Designing a minibinder for a DUF7716 domain-containing protein

How can a small protein grip a surface where acidic loops lie beside polar helices and aromatic rings? Covering a ring sheds water favorably, but a buried polar group needs a new partner. This is the problem posed to an 89-residue minibinder by the DUF7716 domain-containing protein of Paracoccus siganidrum. All structures and binding outcomes here are computed predictions, with no measurements behind them.

Target sequence: MMTLRKALDQFEDLTWSDAIFIDRRQPINMDTVCLIHDPDDVEDEKVDLPDVAIELGFDYLMDVQSLQSICLNMREQMPDAKVEDIFRAFLFYLKNDAFIVIQ

Starting binder: RRRRRRHIFISFELGDRNVKVRYNIDTGDIKIEVQKDDRISFMEAKLDIETGELKEFKWFSSDDDRALWEILKVLDVIRDLIKEALRLR

Folding the sequences together gives this model.
């Protein structure tokens, strides 16, 4: 597991076929703890979450592929973007289901 | 034993494009990413693999016209690769 800050800062190192799971009962911020895990590592019997996510009380947030696309798009617009800028793009995507536009 | 895979992940190059595809076998959800030069085109949709129909699609790009054309150029290849992956399961 890692913080959302670390996931955004090192987004290129994440396995693109994984998914991100968080505790939805808590506010989302840079210190949010992320479980990054194979979304198909699910027991049979109609359970749609990995056992480790169930044990932690974590729910699905987004695919790593989507996170990486958000980060790449932000760097396309602002090549010197800091992790704080990338976090803003990430929050924008969550709220608007769209990429942020920097002018 | 092994859990049944519900997702197909495809990564390939086509000319100067890098393509990544995530397809959910159970729901038909598909995510297509095409990277060319400094630009990324990203689409989310539902794909009916039997008919080839795309529905409920959304586009995410810094250049929406380019995103549409980039994805359309690779779509037939993507569908063929998904069908082959399903056949090999």

Substitutions are always in the binder. Each design is built on, and compared with, the best design so far, and its substitutions are carried forward only where stated.

1. Is the binder improved by V21M, where Val21 in strand 2 only grazes target Trp16 and Gln65? Prediction: It appears not; binding hardly changes. Methionine brushes the same residues just as lightly, so its extra length seems to add nothing useful.

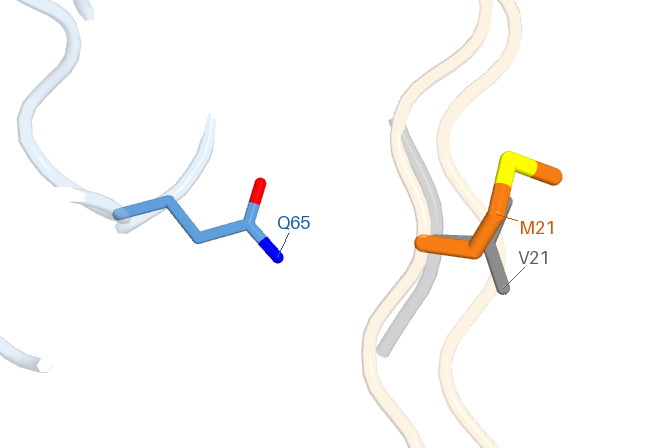
V21M beside target Gln65, with the old side chain gray, the new one orange and target residues blue. Each close-up shows one of several predicted models, with close polar atoms joined by dashes; only those that persist from model to model count as bonds in the text.

2. Would D38E+F42I make the binder bind any differently? Its loop residue Asp38 skims target Glu76, while its Phe42, in strand 4, rests against target Gln65, Ser66 and Phe99. Prediction: Yes, more weakly. Glu38 remains peripheral, and Ile42 keeps only target Phe99. Binder Lys31 also loses its salt bridge to target Asp63. Isoleucine may cover this patch less well than a broad ring, though neither substitution is tested alone.

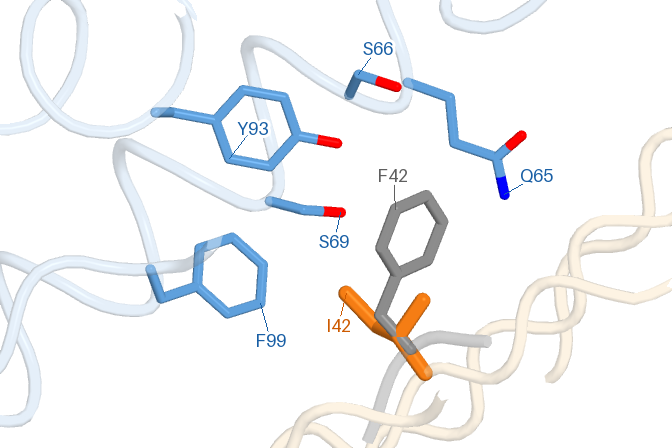
F42I with target Gln65, Ser66, Ser69, Tyr93 and Phe99.

3. Would E44I compromise the binder's hold? Glu44, in strand 4, hydrogen-bonds to target Tyr93 but lies near the like charge of target Asp97. Prediction: Unlikely; the hold probably stays the same. Isoleucine scarcely reaches Tyr93, so relief from repulsion may offset the lost hydrogen bond.

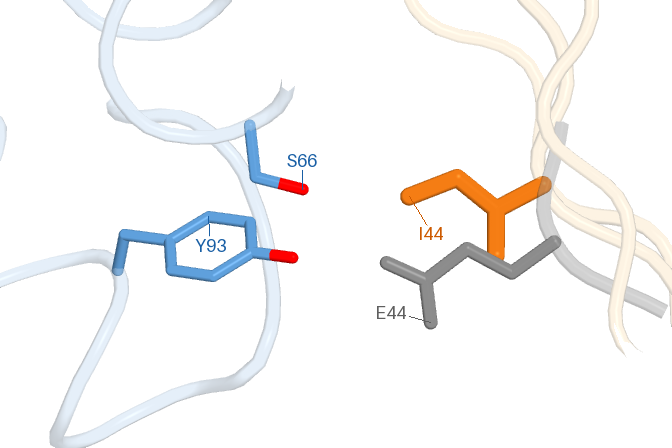
E44I with target Ser66 and Tyr93.

4. Does K20V raise binding? Lys20, in strand 2, lies against target Trp16 and makes a backbone hydrogen bond to target Gln65. Prediction: It doesn't; it lowers binding sharply. The binder cannot be placed reliably, so its new contacts are unknown. Short, branched valine may fail to replace lysine's long hydrocarbon stretch against the tryptophan ring.

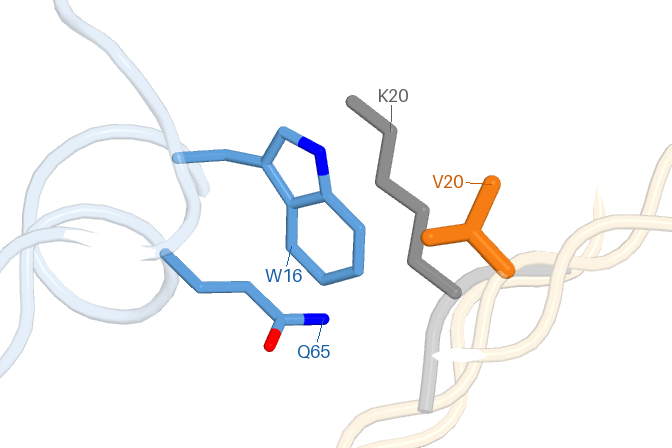
K20V with target Trp16 and Gln65.

5. Does R3K+K31L cost any binding? The binder's loop residue Arg3 grazes target Val42, while Lys31, in strand 3, forms a salt bridge with target Asp63 and a hydrogen bond with target Ser66. Prediction: Yes, binding weakens. Lys3 has no lasting contact, and Leu31 leans on target Gln65, giving up both polar links. Losing the charge pair is a plausible cause, but the two substitutions cannot be separated.

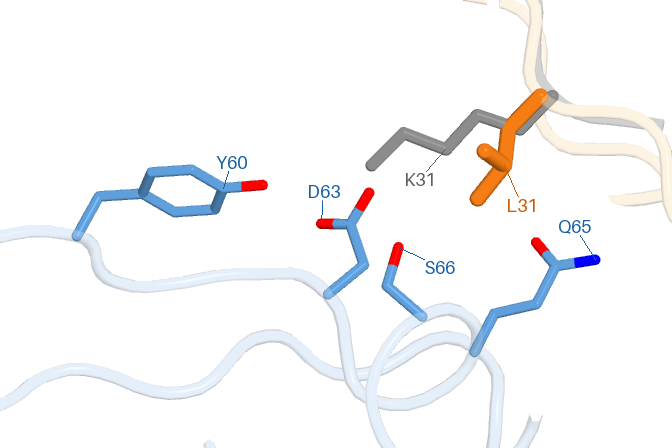
K31L with target Tyr60, Asp63, Gln65 and Ser66.

6. Is the binder improved by W59I+S62T? Its Trp59, in strand 6, has no consistent target contact, and its loop residue Ser62 hydrogen-bonds to target Glu76. Prediction: It appears so, and both substitutions are carried forward. Thr62 keeps the hydrogen bond and, with an extra methyl group, also meets target Gln77. That packing may help, though Ile59, still without a steady partner, could contribute indirectly through the binder's sheet.

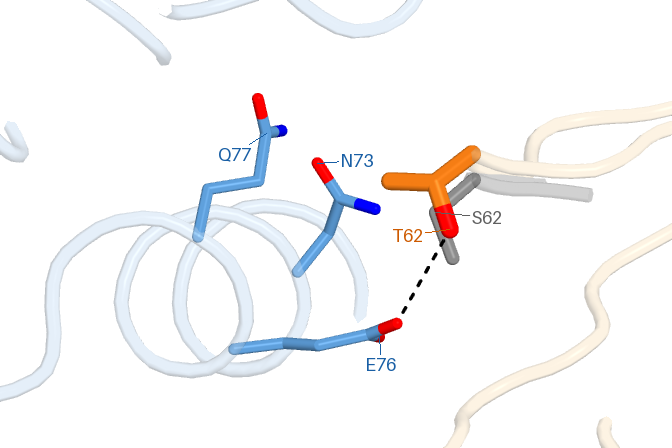
S62T with target Asn73, Glu76 and Gln77.

7. Would K20F+F60Y change how the binder holds on? Its Lys20 contacts target Trp16 and Gln65, and its Phe60, in strand 6, nestles against target Tyr93, Asp97, Ala98 and Phe99. Prediction: Yes, it holds more weakly. Both new residues keep the old contacts, and Tyr60 even adds a hydrogen bond to target Asp97. The contacts do not explain the decline.

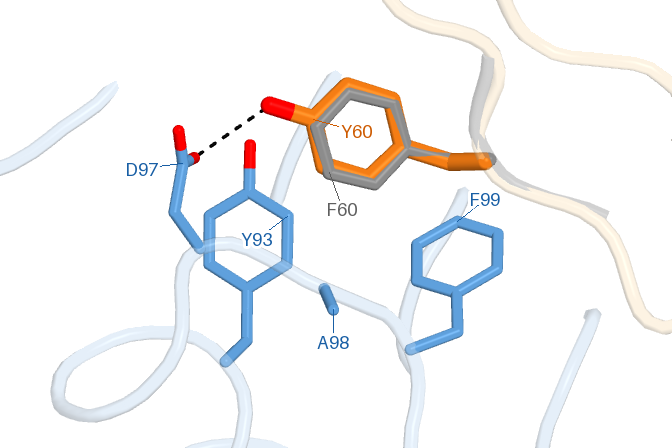
F60Y with target Tyr93, Asp97, Ala98 and Phe99.

8. Is F9Y+K31F likely to compromise the hold? Phe9, in strand 1, covers target Trp16 and Ser17, while binder Lys31 engages target Asp63 and Ser66. Prediction: Yes, probably severely. Tyr9 adds a hydrogen bond to the backbone of target Ser17, but binder Arg22 loses its own bond there. Phe31 trades its polar links for packing against target Gln65 and Ser69. Either disturbance of the polar network could contribute.

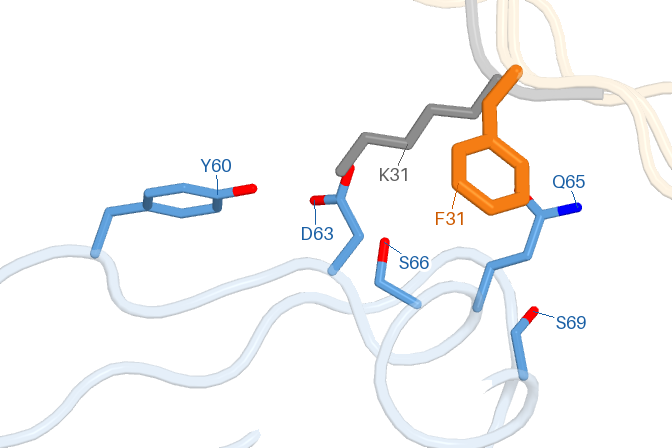
K31F with target Tyr60, Asp63, Gln65, Ser66 and Ser69.

9. Does R6Y+T62Q raise binding? In the binder's loops, Arg6 makes a backbone hydrogen bond to target Asp40 and a salt bridge with target Asp48, while Thr62 contacts target Glu76 and Gln77. Prediction: It doesn't; binding is flat. Tyr6 keeps the backbone bond and rests on Asp40, but loses the salt bridge. Gln62 exchanges its bond to target Glu76 for bonds to target Asn73 and the backbone of target Ile100. Gains and losses may cancel.

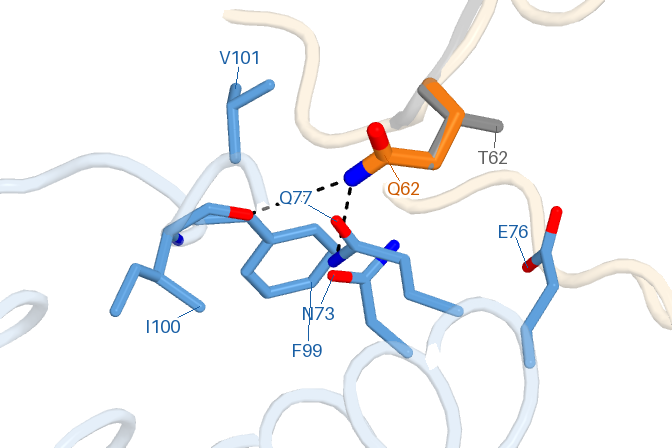
T62Q with target Asn73, Glu76, Gln77, Phe99, Ile100 and Val101.

10. Does K31P+T62R cost anything in binding? Binder Lys31 links to target Asp63 and Ser66, and binder Thr62 to target Glu76 and Gln77. Prediction: Yes, a great deal. No dependable bound arrangement emerges. Proline removes a positive charge and a backbone NH, which could distort strand 3, but the bulky arginine may also interfere.

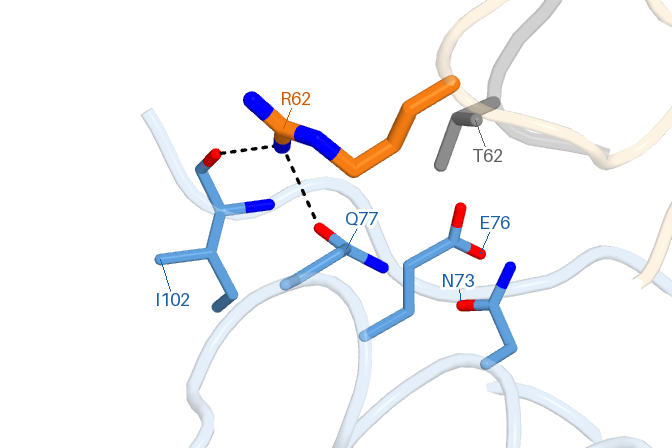
T62R with target Asn73, Glu76, Gln77 and Ile102.

11. Is the binder improved by R5N, where the loop residue Arg5 forms salt bridges with target Asp38 and Asp40? Prediction: It appears not; essentially nothing changes. Asparagine only brushes Asp40. The lost bridges seem dispensable, perhaps because neighboring arginines still offer this acidic loop ample positive charge.

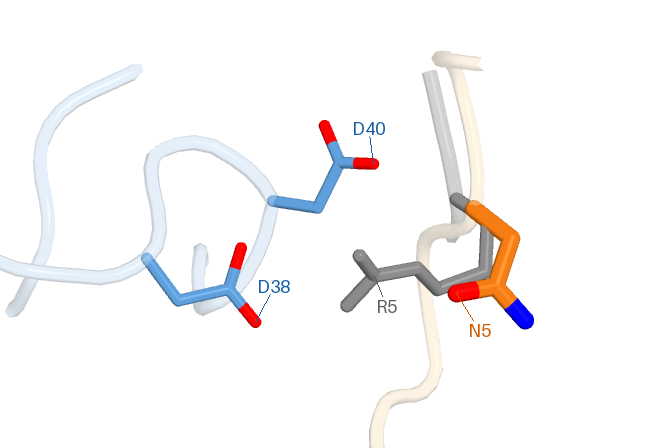
R5N with target Asp38 and Asp40.

12. Would E33T+F60Y leave the binder binding any differently? Glu33, in strand 3, hydrogen-bonds to target Ser69, and binder Phe60 sits against target Tyr93, Asp97, Ala98 and Phe99. Prediction: Yes, far more strongly, and both substitutions are kept. Thr33 touches and hydrogen-bonds to target Gln65, which also gains a backbone hydrogen bond from binder Lys31. Tyr60 retains the ring contacts and bonds to target Asp97. Threonine suits a strand and removes a negative charge facing an acidic target, which may help, but neither substitution can take sole credit.

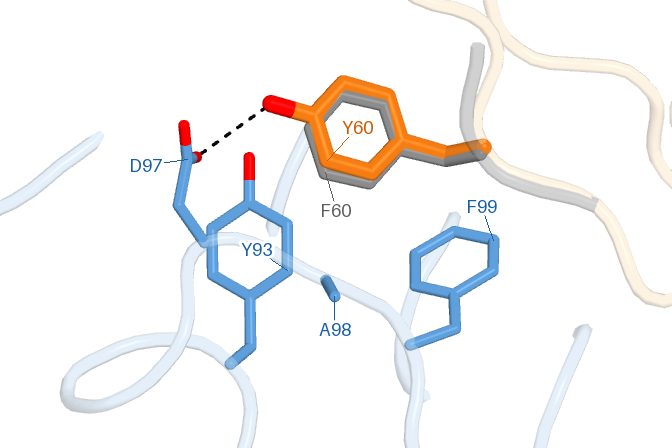
F60Y with target Tyr93, Asp97, Ala98 and Phe99.

13. Would K20V+K31Y compromise the binder's grip? Its Lys20 contacts target Trp16 and Gln65, and its Lys31 now links to target Asp63, Gln65 and Ser66. Prediction: Yes, probably drastically. The modelled complex is too uncertain to show new contacts. K20V alone is very damaging in design 4 and may suffice here, although tyrosine also cannot replace a salt bridge.

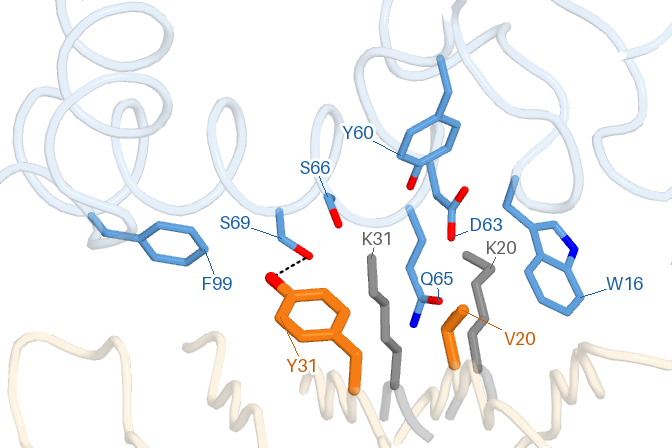
K20V+K31Y with target Trp16, Tyr60, Asp63, Gln65, Ser66, Ser69 and Phe99.

14. Does R39K raise binding, given that Arg39 in strand 4 lies against target Glu76? Prediction: It does, and the substitution is carried forward. Lysine touches the same residue, so the local contact does not explain the gain. Elsewhere, binder Arg22 and Lys31 settle against target Ser17 and Asp63 respectively, suggesting a subtly closer fit.

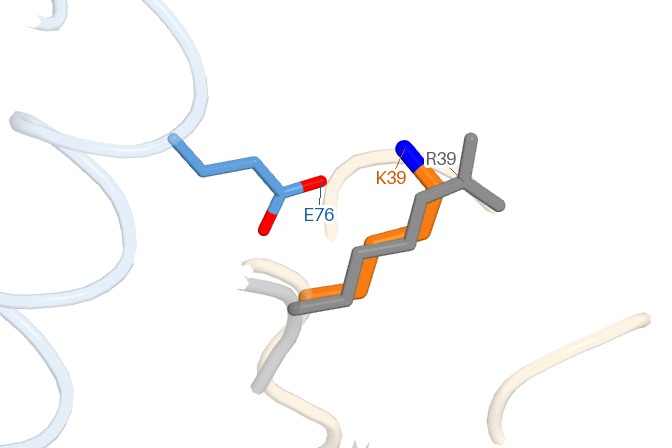
R39K with target Glu76.

15. Does K31F cost any binding? Binder Lys31 presses against target Asp63, pairs with its charge and makes a backbone hydrogen bond to target Gln65. Prediction: Yes, binding drops. Phenylalanine keeps only the backbone bond. This lone substitution supports the inference that position 31 needs its charge pairing with Asp63, though salt bridges also shift at the binder's N-terminus.

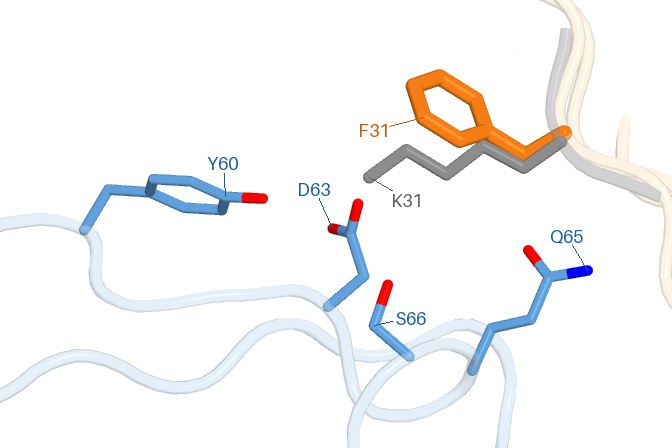
K31F with target Tyr60, Asp63, Gln65 and Ser66.

16. Is the binder improved by Y60N? Its Tyr60 spans target Tyr93, Asp97, Ala98 and Phe99, hydrogen-bonding to Asp97. Prediction: It appears not; binding stays about level. Asparagine keeps contact with Ala98 and Phe99 and hydrogen-bonds to the latter's backbone, which may compensate for losing the ring.

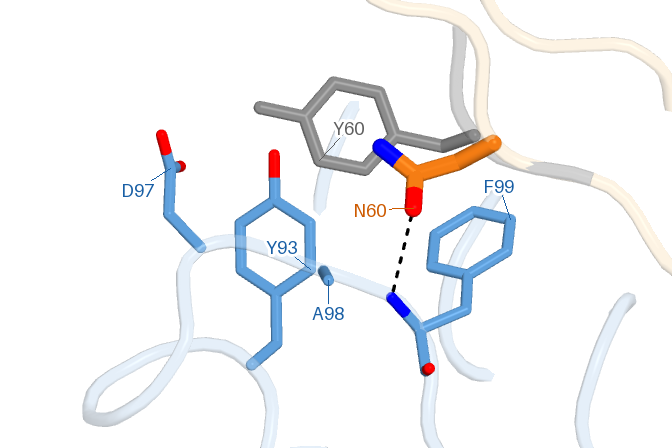
Y60N with target Tyr93, Asp97, Ala98 and Phe99.

The best overall is design 14, which carries E33T+R39K+W59I+F60Y+S62T. It is predicted to bind far better than the starting binder, with a confidently modelled interface.

Final binder: RRRRRRHIFISFELGDRNVKVRYNIDTGDIKITVQKDDKISFMEAKLDIETGELKEFKIYSTDDDRALWEILKVLDVIRDLIKEALRLR

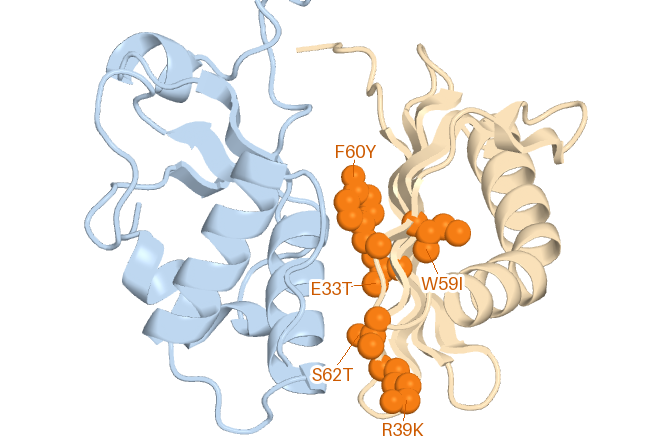
The final complex, with the target pale blue, the binder pale orange and side chains that differ from the start as orange spheres.

What does this target want from a binder? The predictions favor lysine at binder position 31, paired with target Asp63, and lysine at 20, lying along target Trp16. Every design that replaces either fares worse. They also favor threonine at 33 beside target Gln65 (gained together with Tyr60), threonine at 62 beside target Glu76 (gained together with Ile59), and lysine over arginine at 39. Phenylalanines at 9 and 42, covering target Trp16 and Phe99 respectively, look worth keeping, although that evidence comes from paired substitutions.

There is more latitude at binder position 60, where tyrosine and asparagine perform similarly, and at 21 and 44. The arginine-rich N-terminus complements the target's acidic loop but appears able to spare a charge. Above all, the predictions argue against valine at 20 and against trading the charge at 31 for a hydrophobic side chain, an aromatic ring or proline.